# Editing an antibody against an Actinoplanes FHA domain

The target is an FHA domain-containing protein from Actinoplanes, and the sequence used may be just one domain of it.

Target sequence: MNDQFRSPGGAPTTRPNPGATLRPIGTGESFELVVNEPLKLGRGSDNPKISRMLSPFTDVGREHALVILDNSGCVVVTDLDAANGTWVGGERMTSRSSRTVRLPAKLRLGKECFLTLVENPVGPVTDAS

The binder is an antibody Fv, with residues numbered sequentially along each chain.

Starting design: VH: EVQLQESGPSLVKPSQTLSLTCSVTGDSIRYDAWSWIRKFPGNKLEYMGYIAYLGRAYYHPSLKSRISITRDTSKNQYYLQLNSVTTEDTATYYCARFGGAYWGQGTSVTVSS VL: DIVLTQSPATLSVTPGDSVSLSCRASQSIKERLHWYQQKSHESPRLLIKYTDSSLSGIPSRFSGSGSGTDFTLSINSVETEDFGMYFCQQSRYLPRTFGGGTKLEIK

A model of the two together, with the target as the first chain:
């Protein structure tokens, strides 16, 4: 499947791809997801925005969970065998399992790291819509 | 410590298939995404594509008719195949972990008769 | 494709000078601009992600700024080890693209 690389020339069509934002509760920080771009959540992430955002949460693993926004606007959440668990909507995920969630969604990494996934506000499908 | 190492031929004839291997140590390739990037003579960089979680690959549109990125999680390796090469495919090829923080040393490939 | 235009193409400086390298995008890429250093015969080294977020182990003399279409990598008090190529890269739109590079060289 090679649909991530769309028309050359940069600008999307009048209907942009789905977008989503990851927000830790209580911090004011956020991180925007891009469709088909995997994002590893953990204190040891080589994404410096993510590792900084999660560094206060010592019960979050170095490689805790993986999220990817799909073309339908859902997010696939995968637990990476995190010692203190990955929780979706209050239910603990089986180790190394994946779960597709519709937005908005609530995640918890470990005991105290609460995150929300929300759909980005998008402009109208056209200027008039 | 995550380490990546490219291997494969340094010389390929036009119209043939370029096949490269990236061997990864210090991390499992299963739960991340892994890229191929090339640098042409003249210092131009091109992001060729990547293979992501669950084995789905994503390609640069200009390459999608002739590129394949695959993986073998049991060997902790992932691969580049580029079909029907021309002299314009002469470049240094890098494997890299998707986030951009870990790169192989690069392998120089010349396409020439 | 998003075109990233880096300027100047070459920047000649004396160690100790402070410099700024420019990267301009053909349309807004928000904050999704990243900076790499590449020295001769080495692989690219990621310095800054998302405009201004330094990776672990990157000297504090490197900093990034900008938004939208105009981005800057600043090197405060250049050291001899800093000479080489610098590339910007965007990840807002597919395909991901790189700038043409700026060569930082000794005056």
């Amino acid at each position: 499947m090679n649909d991530q690389f769309r028309s050359p020339g940069g600008a999307p069509t009048t209907r942009p791809n789905p977008g989503a934002t990851l927000r830790p509760i209580g911090t004011g920080e956020s991180f925007e997801l891009v469709v088909n771009e995997p994002l590893k959540l953990g204190r040891g992430s080589d994404n410096p925005k993510i590792s900084r955002m999660l560094s206060p949460f010592t019960d979050v693993g170095r490689e805790h969970a993986l999220v990817i926004l799909d073309n339908s606007g859902c997010v696939v959440v995968t637990d990476l065998d995190a010692a203190n668990g990955t929780w979706v909507g209050g239910e603990r995920m089986t180790s190394r399992s994946s779960r597709t969630v519709r937005l908005p969604a609530k995640l918890r990494l470990g005991k105290e790291c609460f995150l929300t996934l929300v759909e980005n506000p998008v402009g109208p499908v056209t200027d008039a819509s | 410590e995550v380490q990546l190492q490219e291997s494969g031929p340094s010389l390929v004839k036009p119209s043939q298939t370029l096949s490269l291997t990236c061997s990864v140590t210090g991390d499992s390739i299963r739960y991340d995404a892994w890229s191929w990037i090339r640098k042409f003579p003249g210092n131009k960089l091109e992001y060729m594509g990547y293979i992501a979680y669950l084995g789905r690959a994503y390609y640069h549109p200009s390459l999608k008719s002739r590129i394949s990125i695959t993986r073998d999680t049991s060997k902790n390796q992932y691969y580049l195949q580029l079909n029907s090469v021309t002299t314009e495919d002469t470049a240094t090829y890098y494997c890299a972990r998707f986030g951009g923080a870990y790169w192989g040393q690069g392998t120089s490939v010349t396409v020439s008769s | 494709d998003i075109v990233l235009t880096q300027s100047p193409a070459t920047l000649s400086v004396t160690p100790g000078d402070s410099v700024s390298l420019s990267c301009r995008a053909s349309q807004s890429i928000k904050e999704r601009l990243h900076w790499y250093q590449q020295k001769s015969h080495e692989s690219p080294r990621l310095l800054i992600k998302y405009t201004d977020s330094s990776l672990s182990g990157i000297p504090s003399r490197f900093s990034g700024s900008g938004s939208g279409t105009d981005f800057t990598l600043s090197i405060n008090s250049v050291e001899t080890e800093d000479f080489g190529m610098y590339f910007c890269q965007q990840s807002r739109y597919l395909p991901r693209t790189f700038g043409g590079g700026t060569k930082l060289e000794i005056k």

The site on the target includes a loop running from F31 to P38, a stretch from D46 to K49, and a strand surface bearing K40, L66, I68 and T78. All structures and binding outcomes here are computational predictions, and none comes from an experiment.

## Tyrosines facing the target's loops

Q: Is light-chain Y50E predicted to make the binder engage the target more strongly?

A: No, less strongly, so the starting design stays. The CDR-L2 tyrosine lies against target F31, N47 and K49 and hydrogen-bonds to N47. Glutamate keeps that bond and adds a backbone hydrogen bond with target K49, but no longer packs against N47. Polar contacts apparently cannot replace the broad ring.

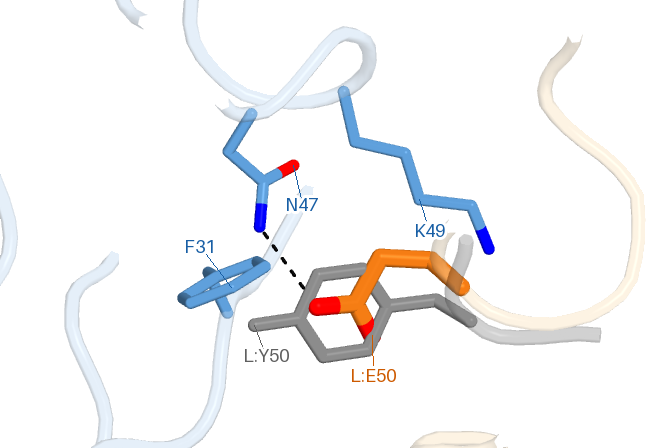
Light-chain Y50E beside target F31, N47 and K49, with the old side chain gray, the new one orange and target residues blue. Each close-up shows one of several predicted models, with close polar atoms joined by dashes; some don't hold up in repeat predictions, and the text doesn't count them.

Q: Does heavy-chain Y50F with light-chain R32K make the modelled association less stable?

A: Yes, much less stable, and both edits are dropped. Heavy-chain Y50, in CDR-H2, hydrogen-bonds to the backbone of target N36. Light-chain R32, in CDR-L1, bonds to the backbone of target E32, rests on V34 and forms a salt bridge with E37. Phenylalanine lacks the hydroxyl and lysine offers fewer hydrogen-bond donors, so either could matter. The variant has no reliably predicted pose, which leaves its contacts unknown.

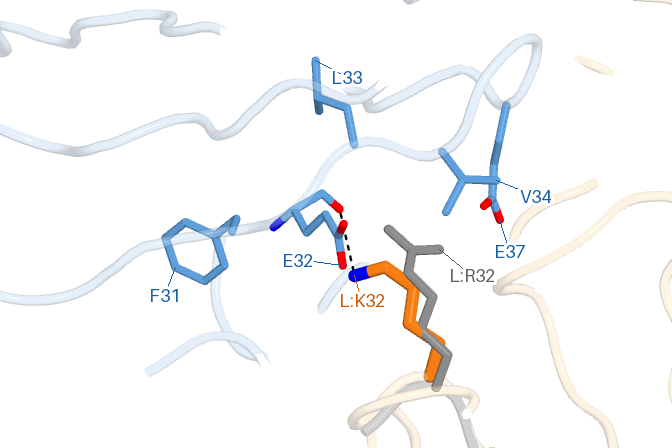
Light-chain R32K near target E32, V34 and E37.

Q: Is the heavy-chain Y50F/Y102W variant predicted to bind worse than the best design so far?

A: Yes, worse, and it is set aside. F50 only grazes target N36 and P38, and the backbone hydrogen bond is gone. In CDR-H3, W102 makes as little contact with target D46 as the tyrosine does, and neighbouring A101 loses its contact there. The missing hydroxyl is a plausible cause, though the pair does not isolate it.

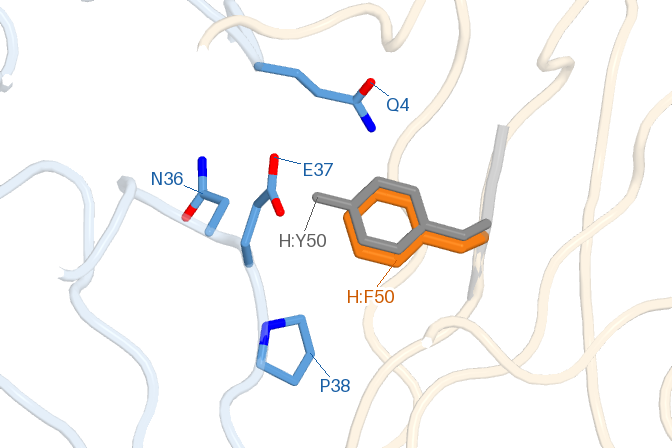
Heavy-chain Y50F near target N36, E37 and P38.

## CDR-H2 and CDR-L3

Q: Is heavy-chain A57P expected to strengthen engagement with the target?

A: No, it stays about the same, and A57 remains. Neither residue makes lasting contact with the target from this CDR-H2 position. Proline restricts the backbone, but to no evident benefit here.

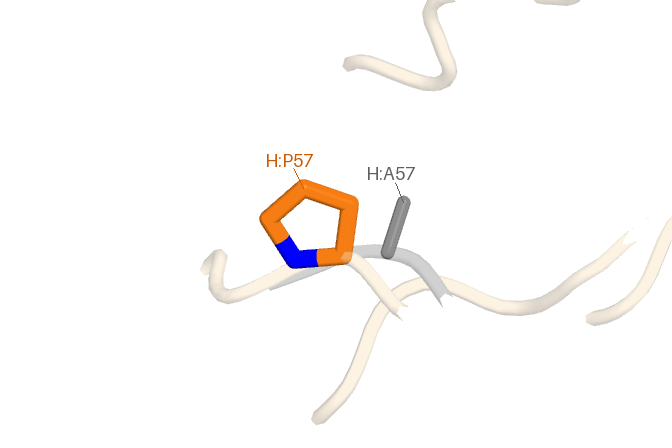
Heavy-chain A57P, with no target residue close enough to be drawn.

Q: Does heavy-chain Y58I with light-chain L94K destabilize the predicted association?

A: No, it becomes more stable, and both edits are carried forward. Isoleucine rests on target N36, as the tyrosine does. In CDR-L3, leucine has no steady partner, whereas lysine's long, positive side chain hydrogen-bonds to the backbone of target V35 and pairs with E37. These new contacts may explain the gain, but two residues change and the pose also shifts.

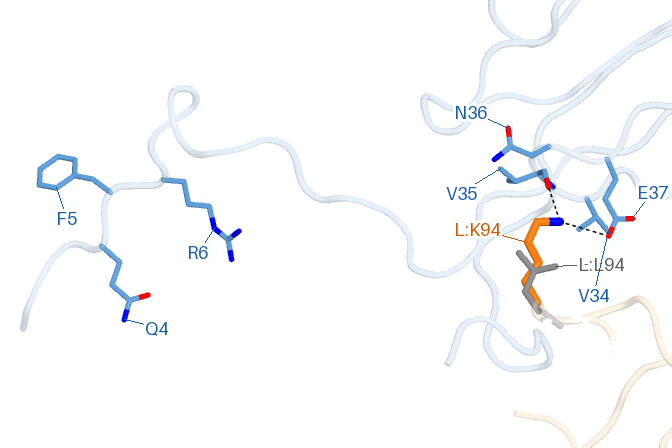
Light-chain L94K near target V35, N36 and E37.

## Around target D46 and N47

Q: Is light-chain Y50M computed to bind worse than the best design so far?

A: Yes, worse, so tyrosine stays. Methionine touches target F31 but gives up the hydrogen bond to N47 and the packing on N47 and K49. Light-chain R32 also loses its salt bridge to target E37. Both glutamate and methionine fall short, suggesting that this spot suits a flat ring with a polar tip.

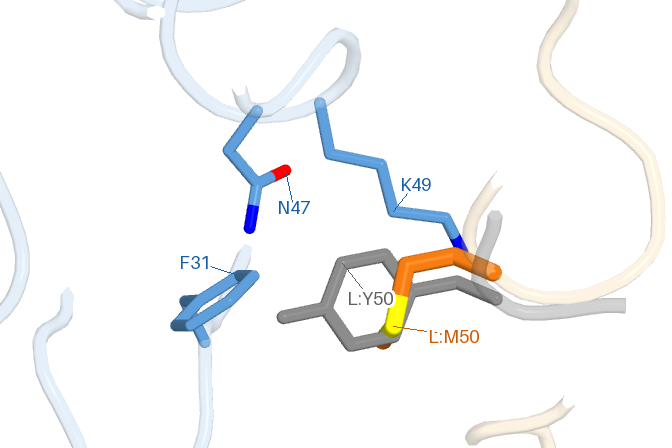
Light-chain Y50M beside target F31, N47 and K49.

Q: Is heavy-chain G99S predicted to let the binder engage more strongly?

A: Yes, more strongly, and it joins the best design so far. Glycine in CDR-H3 hardly reaches target D46, while serine hydrogen-bonds to it. A small hydroxyl donor suits a nearby carboxylate, which probably explains the gain. Heavy-chain Y31 also picks up contact with target T78.

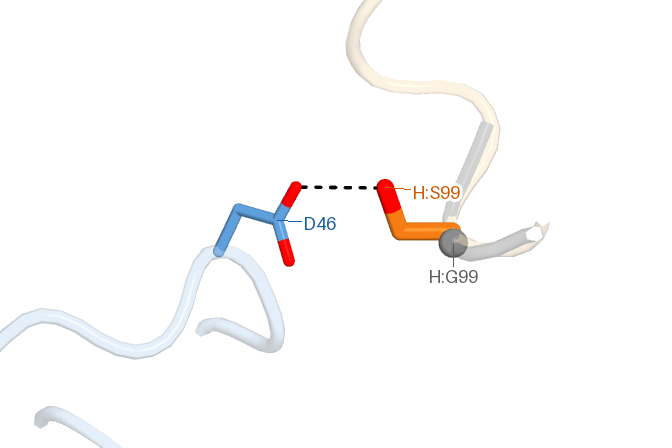
Heavy-chain G99S beside target D46.

## CDR-H1 and the rim

Q: Does heavy-chain Y31N with light-chain S53E make the computed association less stable?

A: Yes, less stable, and neither edit is kept. Heavy-chain Y31 covers target T78 and L80. The smaller asparagine keeps only L80 and adds a backbone hydrogen bond with K40. In CDR-L2, glutamate still touches target P48, reaches K49 and turns serine's hydrogen bond with target R52 into a salt bridge.

However, the pose moves, heavy-chain A52 leaves target P38, and heavy-chain Y53 loses its bond to target S98. These losses may outweigh the new charge pair, though neither edit can be singled out.

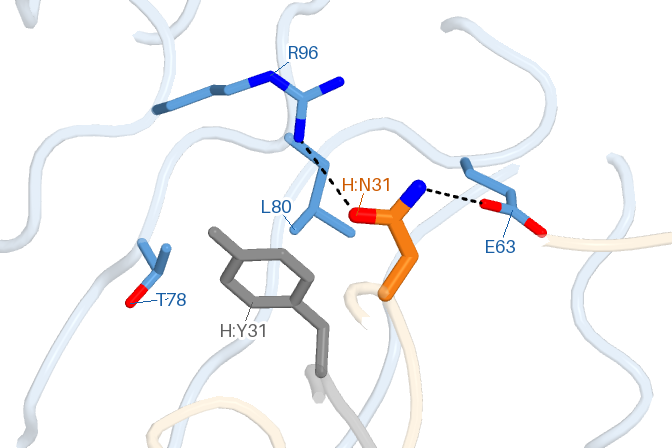
Heavy-chain Y31N near target T78, L80 and R96.

Q: Is heavy-chain D27N/A101I worse in predicted binding than the best design so far?

A: No, they are comparable, and the pair is not adopted. Asparagine removes a negative charge close to target E63 and only brushes that residue. Isoleucine sits against target D46 just as alanine does. Easing the repulsion while adding bulk brings no net gain.

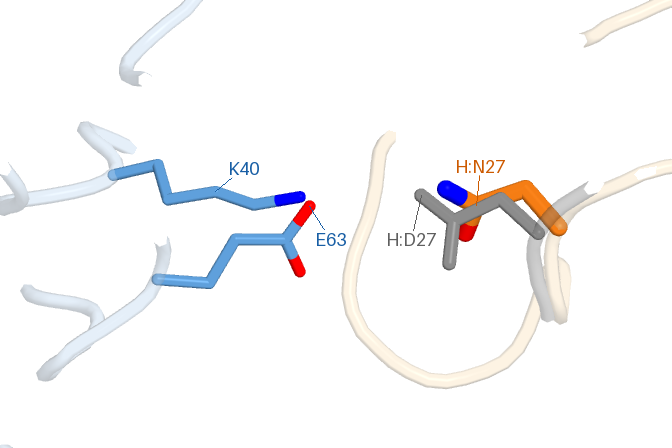
Heavy-chain D27N near target K40 and E63.

## Around target E37

Q: Is light-chain R96Y expected to make the binder engage more strongly?

A: No, about as strongly, so arginine stays. In CDR-L3, a salt bridge to target E37 becomes a hydrogen bond. The pose shifts, light-chain K94 also loses its bridge to E37, and heavy-chain Y31 gains a backbone bond with target K40. A neutral donor seems to be an adequate partner here.

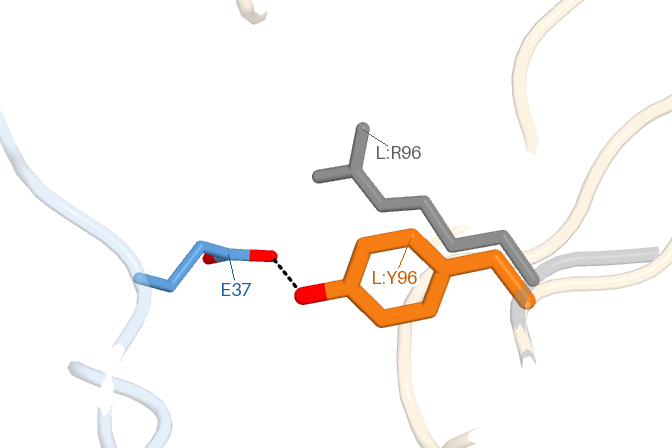
Light-chain R96Y beside target E37.

Q: Does heavy-chain F98D with light-chain R96Y make the modelled association less stable?

A: Yes, far less stable, and the pair is dropped. F98, in CDR-H3, lies against target E37, and aspartate replaces that packing with a like charge. Light-chain Y96 again hydrogen-bonds to E37, the pose shifts and the light-chain K94 bridge is lost. Since R96Y alone changes little, F98D is the likely cause, probably through repulsion and loss of the ring.

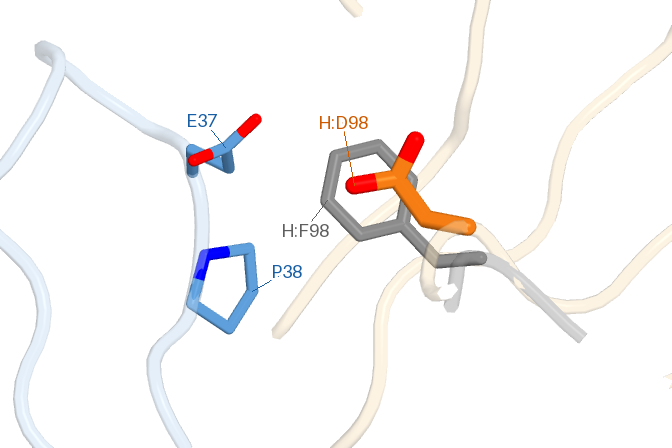
Heavy-chain F98D near target E37 and P38.

## CDR-H2 and the rest of the interface

Q: Is heavy-chain A52T/Y53H predicted to bind worse than the best design so far?

A: No, it is better, and both edits are carried forward. Threonine keeps alanine's contact with target P38 and extends to I68. Histidine gives up tyrosine's contact with target T78 and hydrogen bond to S98, but keeps L66 and adds P38 and I68.

Heavy-chain L54 now reaches target V76, while heavy-chain Y31 trades contact with T78 for a backbone bond with K40. Together, the larger residue at 52 and smaller ring at 53 appear to fit this hydrophobic patch more snugly.

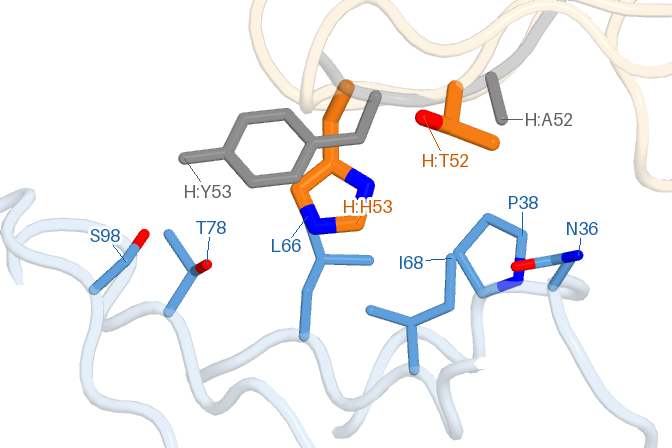
Heavy-chain A52T/Y53H near target P38, L66, I68, T78 and S98.

Q: Does heavy-chain I58S strengthen the predicted engagement?

A: No, it is about as strong, and isoleucine stays. The shorter serine loses contact with target N36, and light-chain K94 touches target E37 without a salt bridge. Neither loss appears costly. This tolerance hints that light-chain L94K contributed more than heavy-chain Y58I to their joint gain, though not necessarily through the bridge.

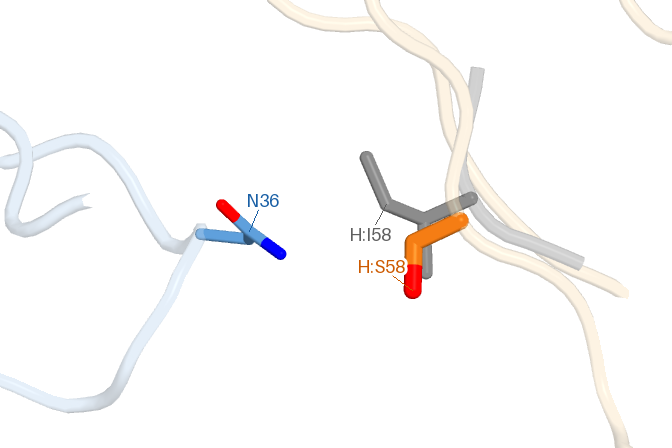
Heavy-chain I58S near target N36.

Q: Is heavy-chain Y50D with light-chain L55N expected to make the association less stable?

A: Yes, less stable, so both are discarded. Aspartate loses the tyrosine's packing and backbone hydrogen bond at target N36. In CDR-L2, leucine only skims target D46, and asparagine has no steady contact. Heavy-chain R97 also loses its bridge to D46. Every variant replacing heavy-chain Y50 fares worse, which points to its reach and hydroxyl, although each carries a second edit.

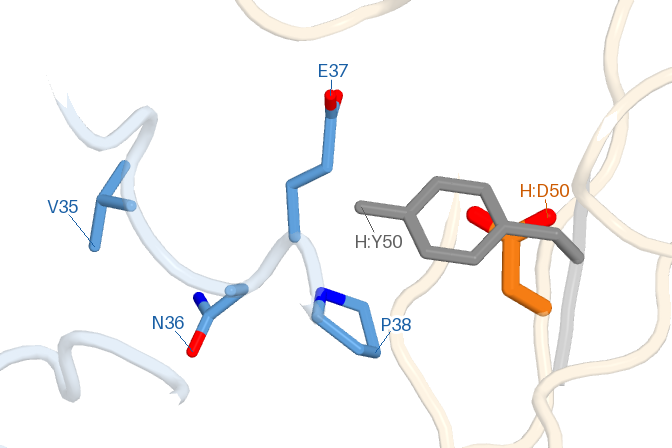
Heavy-chain Y50D near target N36, E37 and P38.

Q: Is heavy-chain S99N with light-chain S53T computed to bind worse than the best design so far?

A: No, they are comparable, and both serines remain. Asparagine preserves the hydrogen bond and packing at target D46, and threonine still rests on target P48. Heavy-chain R97 loses its bridge to D46 while light-chain K49 gains a bond to that residue's backbone. Each replacement seems able to do its serine's job.

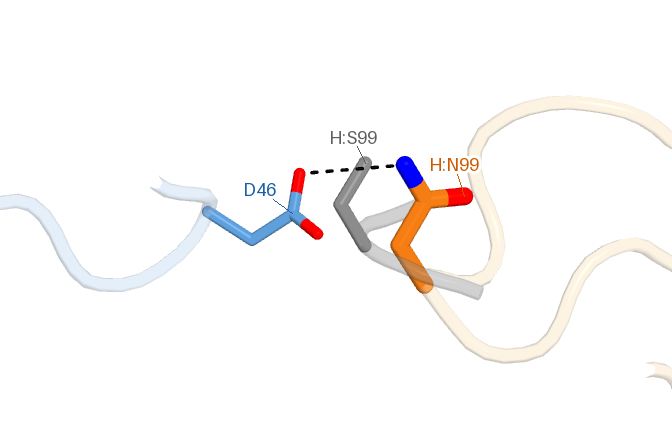
Heavy-chain S99N beside target D46.

Q: Is heavy-chain R56V predicted to let the binder engage more strongly?

A: No, about as strongly, and arginine stays. Valine cannot supply the hydrogen bond to target N36 and finds no steady contact, while light-chain L55 regains contact with target P48. The arginine's bond appears dispensable.

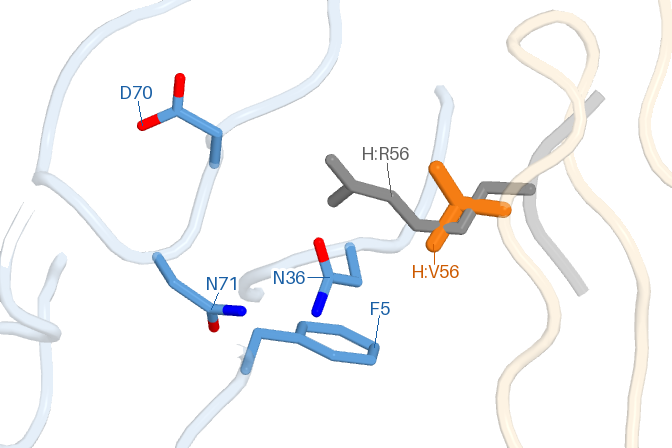
Heavy-chain R56V near target N36, D70 and N71.

## The whole interface

The best design overall carries heavy-chain A52T/Y53H/Y58I/G99S and light-chain L94K. It is predicted to bind far better than the starting design, and its interface is modelled with confidence.

Final design: VH: EVQLQESGPSLVKPSQTLSLTCSVTGDSIRYDAWSWIRKFPGNKLEYMGYITHLGRAIYHPSLKSRISITRDTSKNQYYLQLNSVTTEDTATYYCARFSGAYWGQGTSVTVSS VL: DIVLTQSPATLSVTPGDSVSLSCRASQSIKERLHWYQQKSHESPRLLIKYTDSSLSGIPSRFSGSGSGTDFTLSINSVETEDFGMYFCQQSRYKPRTFGGGTKLEIK

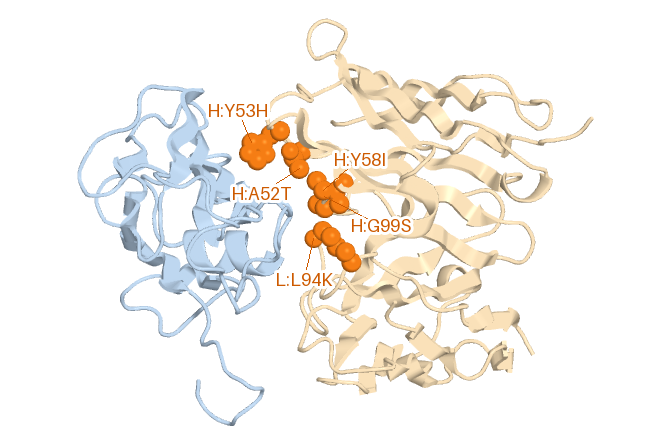
The final complex, with the target pale blue, the binder pale orange and side chains that differ from the start as orange spheres.

## What this target wants

Along the target's E32–E37 loop, the predictions favor positive or hydrogen-bonding side chains, supplied by light-chain K30, R32, R92, K94 and R96, with tyrosine also tolerated at 96. They favor aromatic packing from heavy-chain F98 on target E37 and P38, and tyrosine at position 50 of both chains: heavy-chain Y50 for target N36, and light-chain Y50 for target F31, N47 and K49.

Target D46 suits a small polar donor at heavy-chain 99, either serine or asparagine. The patch formed by target P38, L66, I68 and V76 suits heavy-chain T52, H53 and L54, with heavy-chain Y31 covering target L80 nearby. Heavy-chain positions 56 to 58 tolerate some change.

The predictions argue against placing an acid beside target E37, replacing either Y50, or giving up established packing for an extra polar contact.